# Editing a nanobody against YybR

The target is the putative HTH-type transcriptional regulator YybR from Alphaproteobacteria.

Target sequence: MGSDMKVTFDPVTTILREIDRSQETSGEAPCPVRDVLDRTGDKWSVQVLLRLAPKPERFNALLRSVSGISQRMLTVTLKGLERDGLVERTVFDTRPPSVEYTLTPLGASLIEHLAALANWAIKNEPQISKNRAAYDNEAPAP

Starting nanobody, numbered sequentially along the chain: EVQLVESGGGLVQAGGSLRLSCVASGIGASLKHMAWYRQPPGNERDWVATIIGGLIAYADSVKGRFTVSRDNAKNTLYLQMNSLEPEDTATYYCWDQNRKIWGQGTLVTVSS

Computed backbone of the complex, before any changes:
Amino acid sequence: MGSDMKVTFDPVTTILREIDRSQETSGEAPCPVRDVLDRTGDKWSVQVLLRLAPKPERFNALLRSVSGISQRMLTVTLKGLERDGLVERTVFDTRPPSVEYTLTPLGASLIEHLAALANWAIKNEPQISKNRAAYDNEAPAP
Amino acid sequence: EVQLVESGGGLVQAGGSLRLSCVASGIGASLKHMAWYRQPPGNERDWVATIIGGLIAYADSVKGRFTVSRDNAKNTLYLQMNSLEPEDTATYYCWDQNRKIWGQGTLVTVSS
């Protein structure tokens, strides 16, 4: 019944198999593909990660640079990124103590992929905007 | 095990140019997440530029004048510094963020 003896190198099929396998073990089993994709679909997480790529940042600097984020949402976002091991929080022994956030090596490795997606979005934004305007301005069904 | 060695510093007149190099050596050396920092005399280290995942970011004070590049085959990070100003006088350090390793620094002096 299978073609499981056939060896193929197909990145999309490999990703889909991992998603399917995690669903077969539903319940407590984690799905790393779903979990990472959920993180990249969270606009606050992506923006915070990208803001940390140039250099370490303090909380208030991030709060000022991520337009529209509340203090509470930034706190939640940073804790989630820290829990995932993408960001680390460092307390410096100063008076008063200063706190900085930085990318971990794992977080830094994710930046390459976020940058590729962001560059695609920047390149295609004019066409997406045109398509969106056409859709919104069309009369219902021709 | 991984060591960073900067070179290329020196004395230059305002308006001049210098190219700094940072060579990474040792087992496992790589240039995936690297930065340039500088420390003006009597001051703290300041961030200059970062290269990560094909992304390059610059401090506002050097944007348009400094250019970072990387030669992965030679494990070398470069900082091309043009239109130098006396305020650019500092010891320049490369930084490997993933390994948290500093180089020993190279002094740049820009005279007016």
């Amino acid at each position: 019944m299978g073609s499981d003896m056939k060896v193929t190198f197909d990145p999309v099929t490999t990703i889909l198999r991992e998603i399917d396998r995690s669903q077969e073990t539903s319940g407590e089993a984690p799905c790393p593909v779903r979990d990472v994709l959920d993180r990249t679909g969270d606009k606050w997480s992506v923006q915070v990660l990208l803001r940390l790529a140039p250099k370490p940042e303090r909380f208030n600097a991030l709060l000022r640079s991520v337009s529209g984020i509340s203090q509470r949402m930034l706190t939640v976002t940073l804790k989630g990124l820290e829990r995932d091991g993408l960001v680390e929080r460092t307390v410096f022994d100063t008076r008063p103590p200063s706190v900085e956030y930085t990318l971990t090596p794992l977080g830094a490795s994710l930046i390459e992929h976020l940058a590729a997606l962001a560059n695609w979005a920047i390149k295609n934004e004019p066409q997406i905007s045109k398509n969106r305007a056409a859709y919104d301005n069309e009369a219902p069904a021709p | 095990e991984v060591q960073l060695v900067e070179s290329g510093g020196g004395l230059v007149q305002a308006g001049g140019s210098l190219r700094l190099s940072c060579v990474a050596s040792g087992i496992g050396a790589s240039l995936k997440h690297m930065a340039w920092y500088r420390q003006p005399p009597g001051n703290e280290r300041d961030w200059v530029a970062t290269i990560i995942g094909g992304l390059i970011a610059y401090a506002d004070s050097v944007k348009g004048r400094f250019t970072v590049s990387r030669d992965n085959a030679k494990n070398t990070l470069y900082l091309q510094m043009n239109s130098l100003e006396p305020e650019d006088t500092a010891t320049y350090y490369c930084w490997d963020q993933n390994r948290k390793i500093w180089g020993q620094g190279t002094l740049v002096t820009v005279s007016s």

All structures and binding effects here are computed rather than measured, and may be mistaken.

1. The interface after H33Y/I52L/A57M is predicted to be more stable than that of the starting design. In the binder's CDR1, Y33 keeps the histidine's contact with target A108. In CDR2, L52 gives up target A108 but retains A53 and I111, while M57 reaches target A53 as well as P54. The longer methionine may cover this nonpolar stretch of loop better, although no edit is tested alone. The variant becomes the running best.

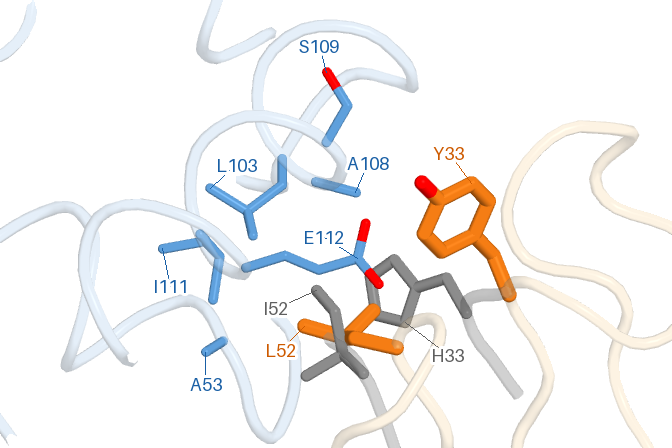
Binder edits I52L and H33Y, with old side chains in gray and new ones in orange, beside target A53, L103, A108, S109, I111 and E112 in blue. Here and below, any dashes link polar atoms that lie close in one sampled model; the text goes by what most predictions agree on, which may be fewer bonds.

2. In the G54S/N98L variant, the binder's modelled hold on the target is essentially unchanged. The backbone of binder G54 forms a hydrogen bond to target E112, whereas S54 only grazes that residue. In CDR3, L98 rests against target P105 as the asparagine does, suggesting that this contact does not need an amide. Neither edit is kept.

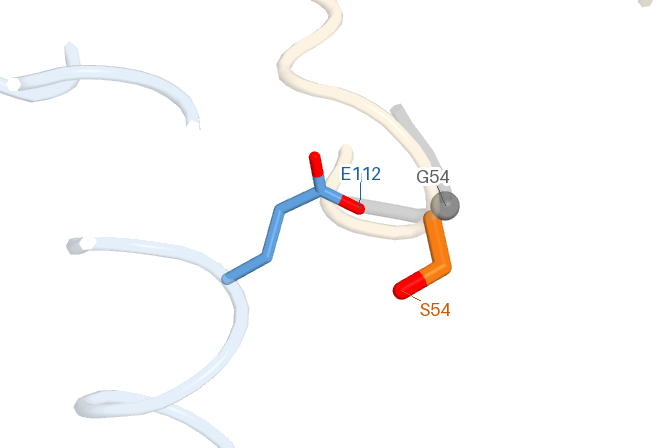
Binder edit G54S beside target E112.

3. With G54S alone, predicted binding stays about where it is. Here the serine preserves the backbone hydrogen bond to target E112, and binder L55 gains a contact with the same glutamate. A bond made through the backbone can survive a change of side chain, which may explain the tolerance. The running best keeps G54.

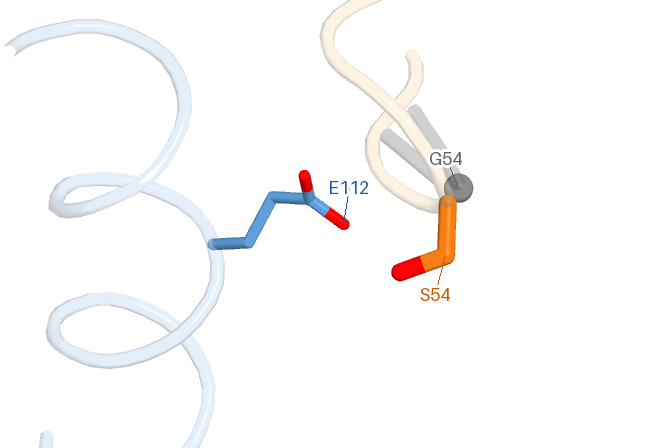
The single binder edit G54S with target E112.

4. T50V is predicted to hurt binding severely. Binder T50, in CDR2, lies against target P54 and forms a hydrogen bond to its backbone. With valine, the binder can no longer be placed reliably on the target. Valine is close to threonine in size but has a methyl in place of the hydroxyl, so the missing hydrogen bond is the likely cause. T50 stays.

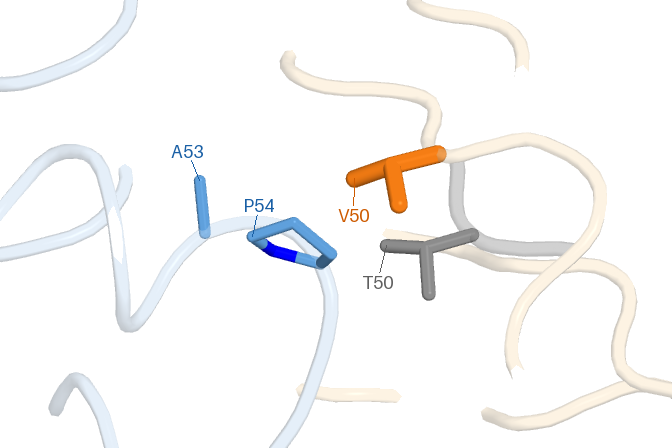
Binder edit T50V beside target A53 and P54.

5. After Q97G, the modelled interface is more stable. Binder Q97, in CDR3, only brushes target L103, and glycine makes no lasting contact. The gains appear at binder Y33, which now meets L103 and forms hydrogen bonds to the backbone of target L52 and A53. Removing the glutamine plausibly gives the tyrosine room to settle. Although binder K100 loses its salt bridge to target E88, Q97G joins the running best.

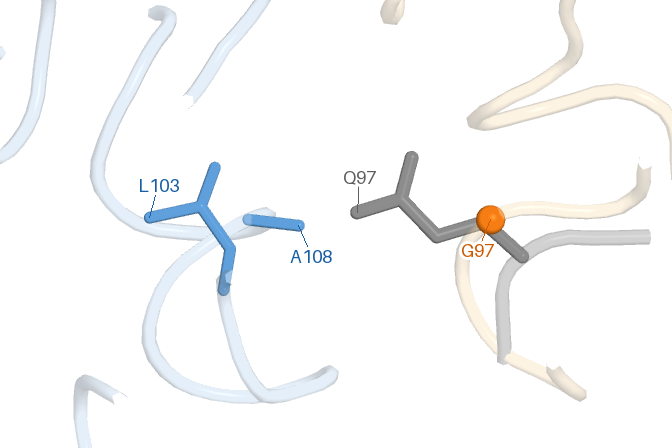
Binder edit Q97G with target L103 and A108.

6. In the T50E/G54V variant, the predicted hold is far weaker. The running best uses these positions for hydrogen bonds to the target's P54 backbone and to E112, but the variant yields no dependable pose for comparison. A charged glutamate cannot donate a hydrogen bond as threonine does, and valine restricts a backbone more than glycine. Either could contribute, and both edits are dropped.

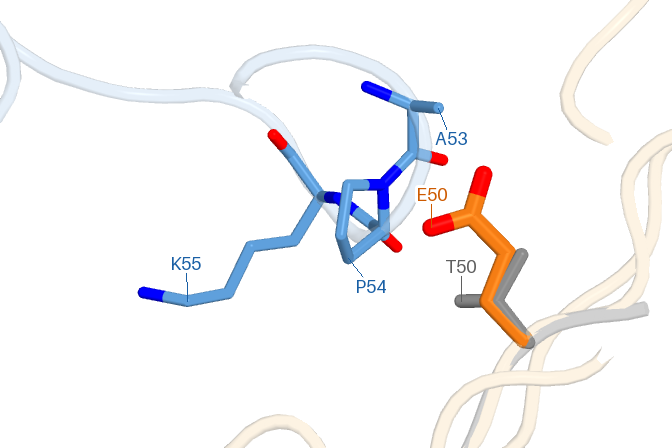
Binder edit T50E, with the variant superimposed on the earlier design's pose, beside target A53, P54 and K55.

7. With Y33F/G53A, computed binding falls sharply. Binder F33 still sits against target L103 and A108, but it lacks the hydroxyl that bonds to the backbone of target L52 and A53. Binder A53 touches target E112 more fully than the glycine does, while binder G54 loses its hydrogen bond to E112 and L55 its contact there. The cost may come from the missing hydroxyl, a disturbed CDR2, or both. The running best stands.

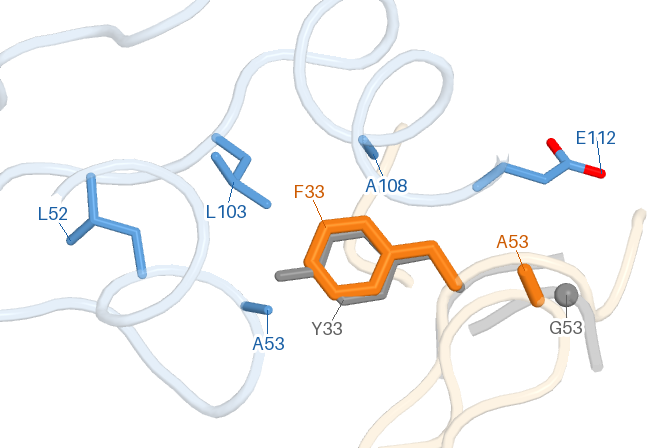
Binder edits Y33F and G53A with target L52, A53, L103, A108 and E112.

8. K32Y/I56T is predicted to help binding. Binder K32, in CDR1, has no consistent partner, whereas Y32 lies along target A108, S109 and E112 and forms a hydrogen bond to E112. Tyrosine suits this helical surface by offering both a broad ring and a polar tip. Binder position 56 makes no stable contact before or after, so Y32 is the likelier contributor, though it is not tested alone. Both edits are carried forward.

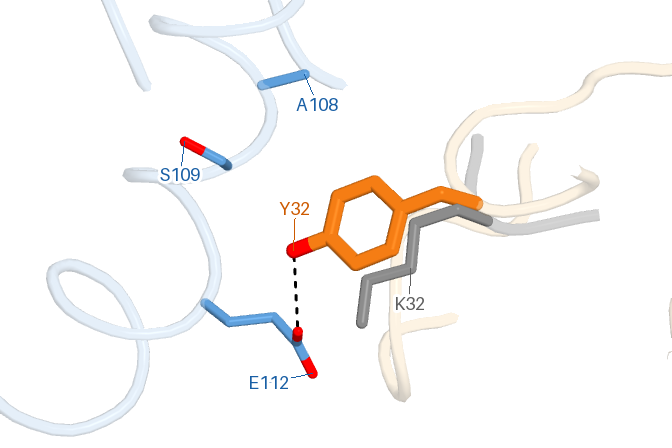
Binder edit K32Y beside target A108, S109 and E112.

9. The interface after W95M/N98W/K100Y is expected to be less stable. Among these CDR3 edits, M95 loses the tryptophan's contact with target P56, while W98 touches target A108 in addition to P105. Binder Y100 keeps target T102 and reaches P56, but lacks the hydrogen bond that K100 now makes to the backbone of target L103. The added aromatic contacts apparently do not repay these losses, and the variant is set aside.

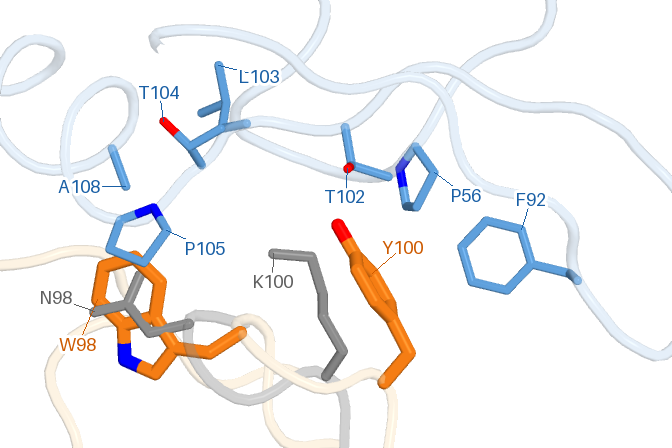
Binder edits K100Y and N98W with target P56, F92, T102, L103, T104, P105 and A108.

10. In the Y32E/L55E/M57T variant, the binder's computed grip is much weaker. E32 replaces the tyrosine's contacts with a negative charge close to target E112. Binder E55 keeps target A115 but leaves E112, and the shorter T57 keeps target P54 but leaves A53. Binder G54 also loses its bond to E112, and Y33 its packing against target A53. Repulsion from E112 is a reasonable partial explanation. Restored contacts, from binder L52 to target A108 and through the salt bridge from binder K100 to target E88, do not compensate. None of the edits is kept.

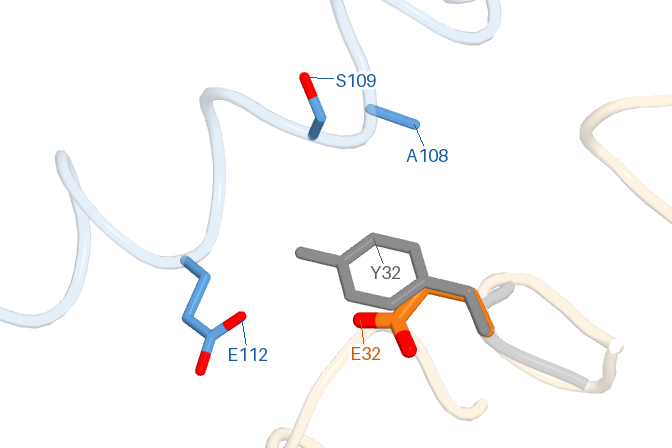
Binder edit Y32E beside target A108, S109 and E112.

11. With L52F/G54S/L55M, predicted binding drops steeply. Binder F52 adds contacts with target L103 and A108, S54 adds hydrogen bonding to target E112, and M55 adds target I111. The only contact lost is between binder Y32 and target S109, so the contacts do not readily explain the result. Since G54S alone is neutral in an earlier background, strain from the bulky phenylalanine or a poorer fit of the methionine is possible. The running best is retained.

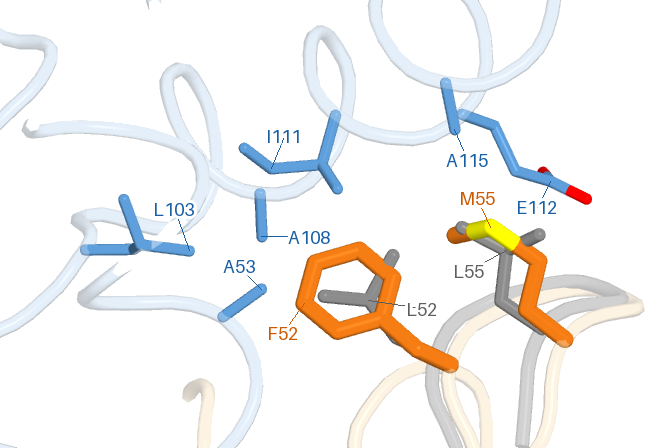
Binder edits L52F and L55M with target A53, L103, A108, I111, E112 and A115.

12. T50V/L52I/K100F is computed to hurt binding greatly. Binder V50 still touches target P54, and F100 target T102, but their side chains cannot supply the hydrogen bonds to the backbone of target P54 and L103. Binder I52 keeps the leucine's partners. Elsewhere, binder W47 loses its bond to the P54 backbone, M57 its contact with P54, and Y32 its packing against target E112. A new salt bridge from binder D46 to target K55 appears to be a poor exchange. The outcome agrees with that of T50V alone, and the edits are discarded.

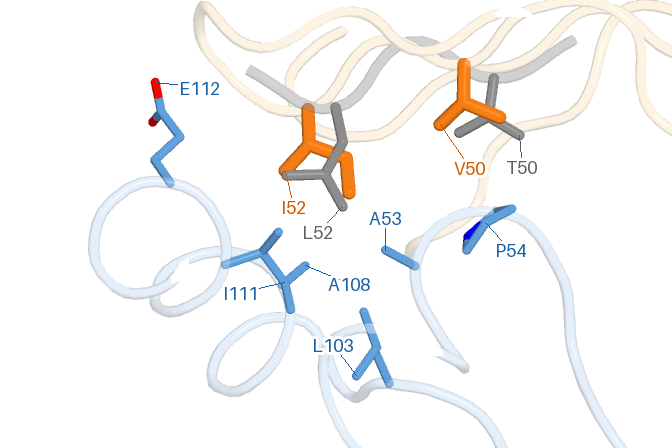
Binder edits L52I and T50V with target A53, P54, L103, A108, I111 and E112.

13. After L52V/K100N, the predicted interface is less stable. Binder V52 keeps target I111 but trades A53 for A108. Binder N100 loses the lysine's contacts with target T102 and the L103 backbone, and binder Y32 no longer lies against target E112. Both new side chains are shorter, so insufficient reach is a plausible cause. The running best keeps L52 and K100.

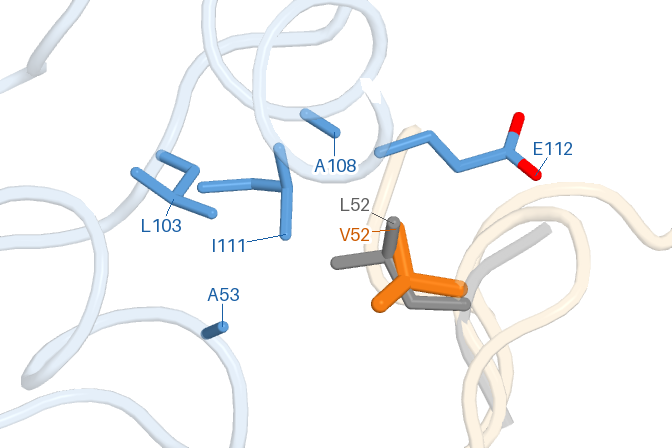
Binder edit L52V with target A53, L103, A108, I111 and E112.

14. In the Y32T/M57L/W95M variant, the modelled hold is far weaker. Binder L57 preserves the methionine's contacts with target A53 and P54. However, T32 no longer engages the target helix, M95 leaves target P56, and binder Y33 loses its packing against target A53. Removing large rings from separate parts of the interface probably accounts for the decline, though their shares are unknown. The variant is not kept.

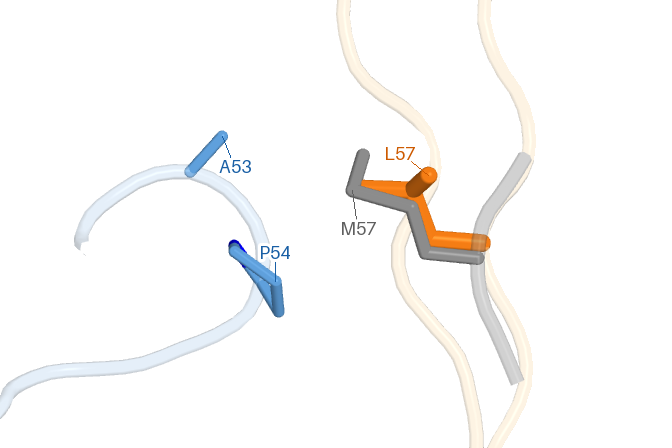
Binder edit M57L beside target A53 and P54.

15. With S30N/N98L/R99K, expected binding stays roughly level. Binder positions 30, in CDR1, and 99, in CDR3, have no persistent target contact before or after. L98 again takes the asparagine's place against target P105. The edits seem to leave the interface much as it is, and the running best does not change.

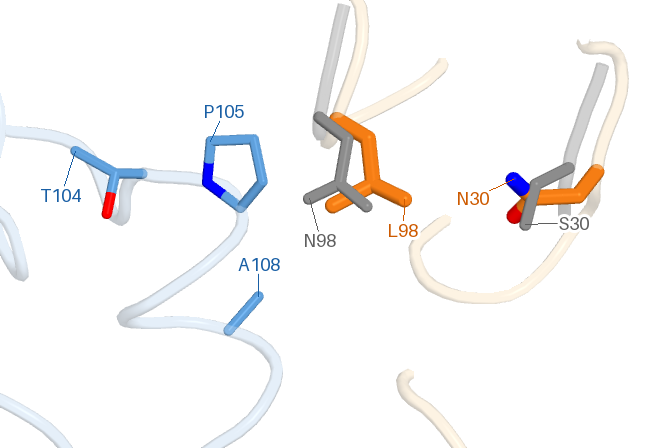
Binder edits N98L and S30N with target T104, P105 and A108.

The best design overall is variant 8, which carries K32Y/H33Y/I52L/I56T/A57M/Q97G. It is predicted to bind far better than the starting nanobody, and its interface is modelled with confidence.

Final sequence: EVQLVESGGGLVQAGGSLRLSCVASGIGASLYYMAWYRQPPGNERDWVATILGGLTMYADSVKGRFTVSRDNAKNTLYLQMNSLEPEDTATYYCWDGNRKIWGQGTLVTVSS

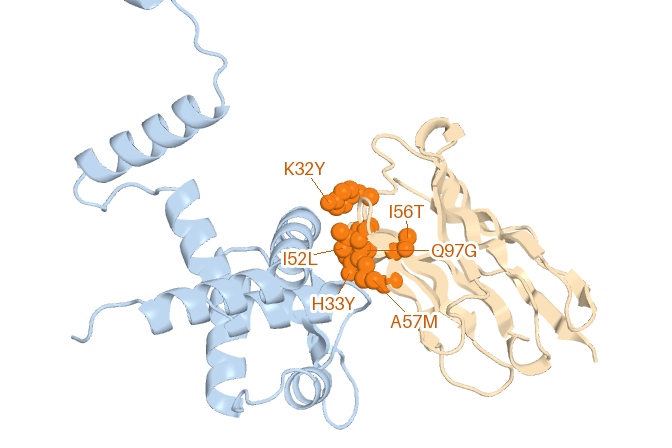
The whole final complex, with the target in pale blue, the binder in pale orange and the side chains that differ from the start as orange spheres.

The predictions favor a binder that forms hydrogen bonds to the target's backbone at L52 to P54 and at L103, while covering the helix face from A108 to A115. On the binder, the backbone bonds come from Y33, framework W47, T50 and K100, with the clearest evidence for the hydroxyl of T50. Glycine at 97 appears to make room for Y33. Tyrosine at 32 and the backbone of G54 engage target E112. Medium-sized nonpolar side chains at binder 52, 55 and 57, with tryptophan at 95, complete the packing, while position 54 tolerates serine and 98 accepts asparagine or leucine.

The predictions disfavor losing the hydroxyl at binder 50. Combined edits also argue, less directly, against acidic residues near target E112, removing the Y33 hydroxyl, removing the rings at binder 32 and 95, and replacing binder L52 or K100. Added contacts alone do not ensure better predicted binding.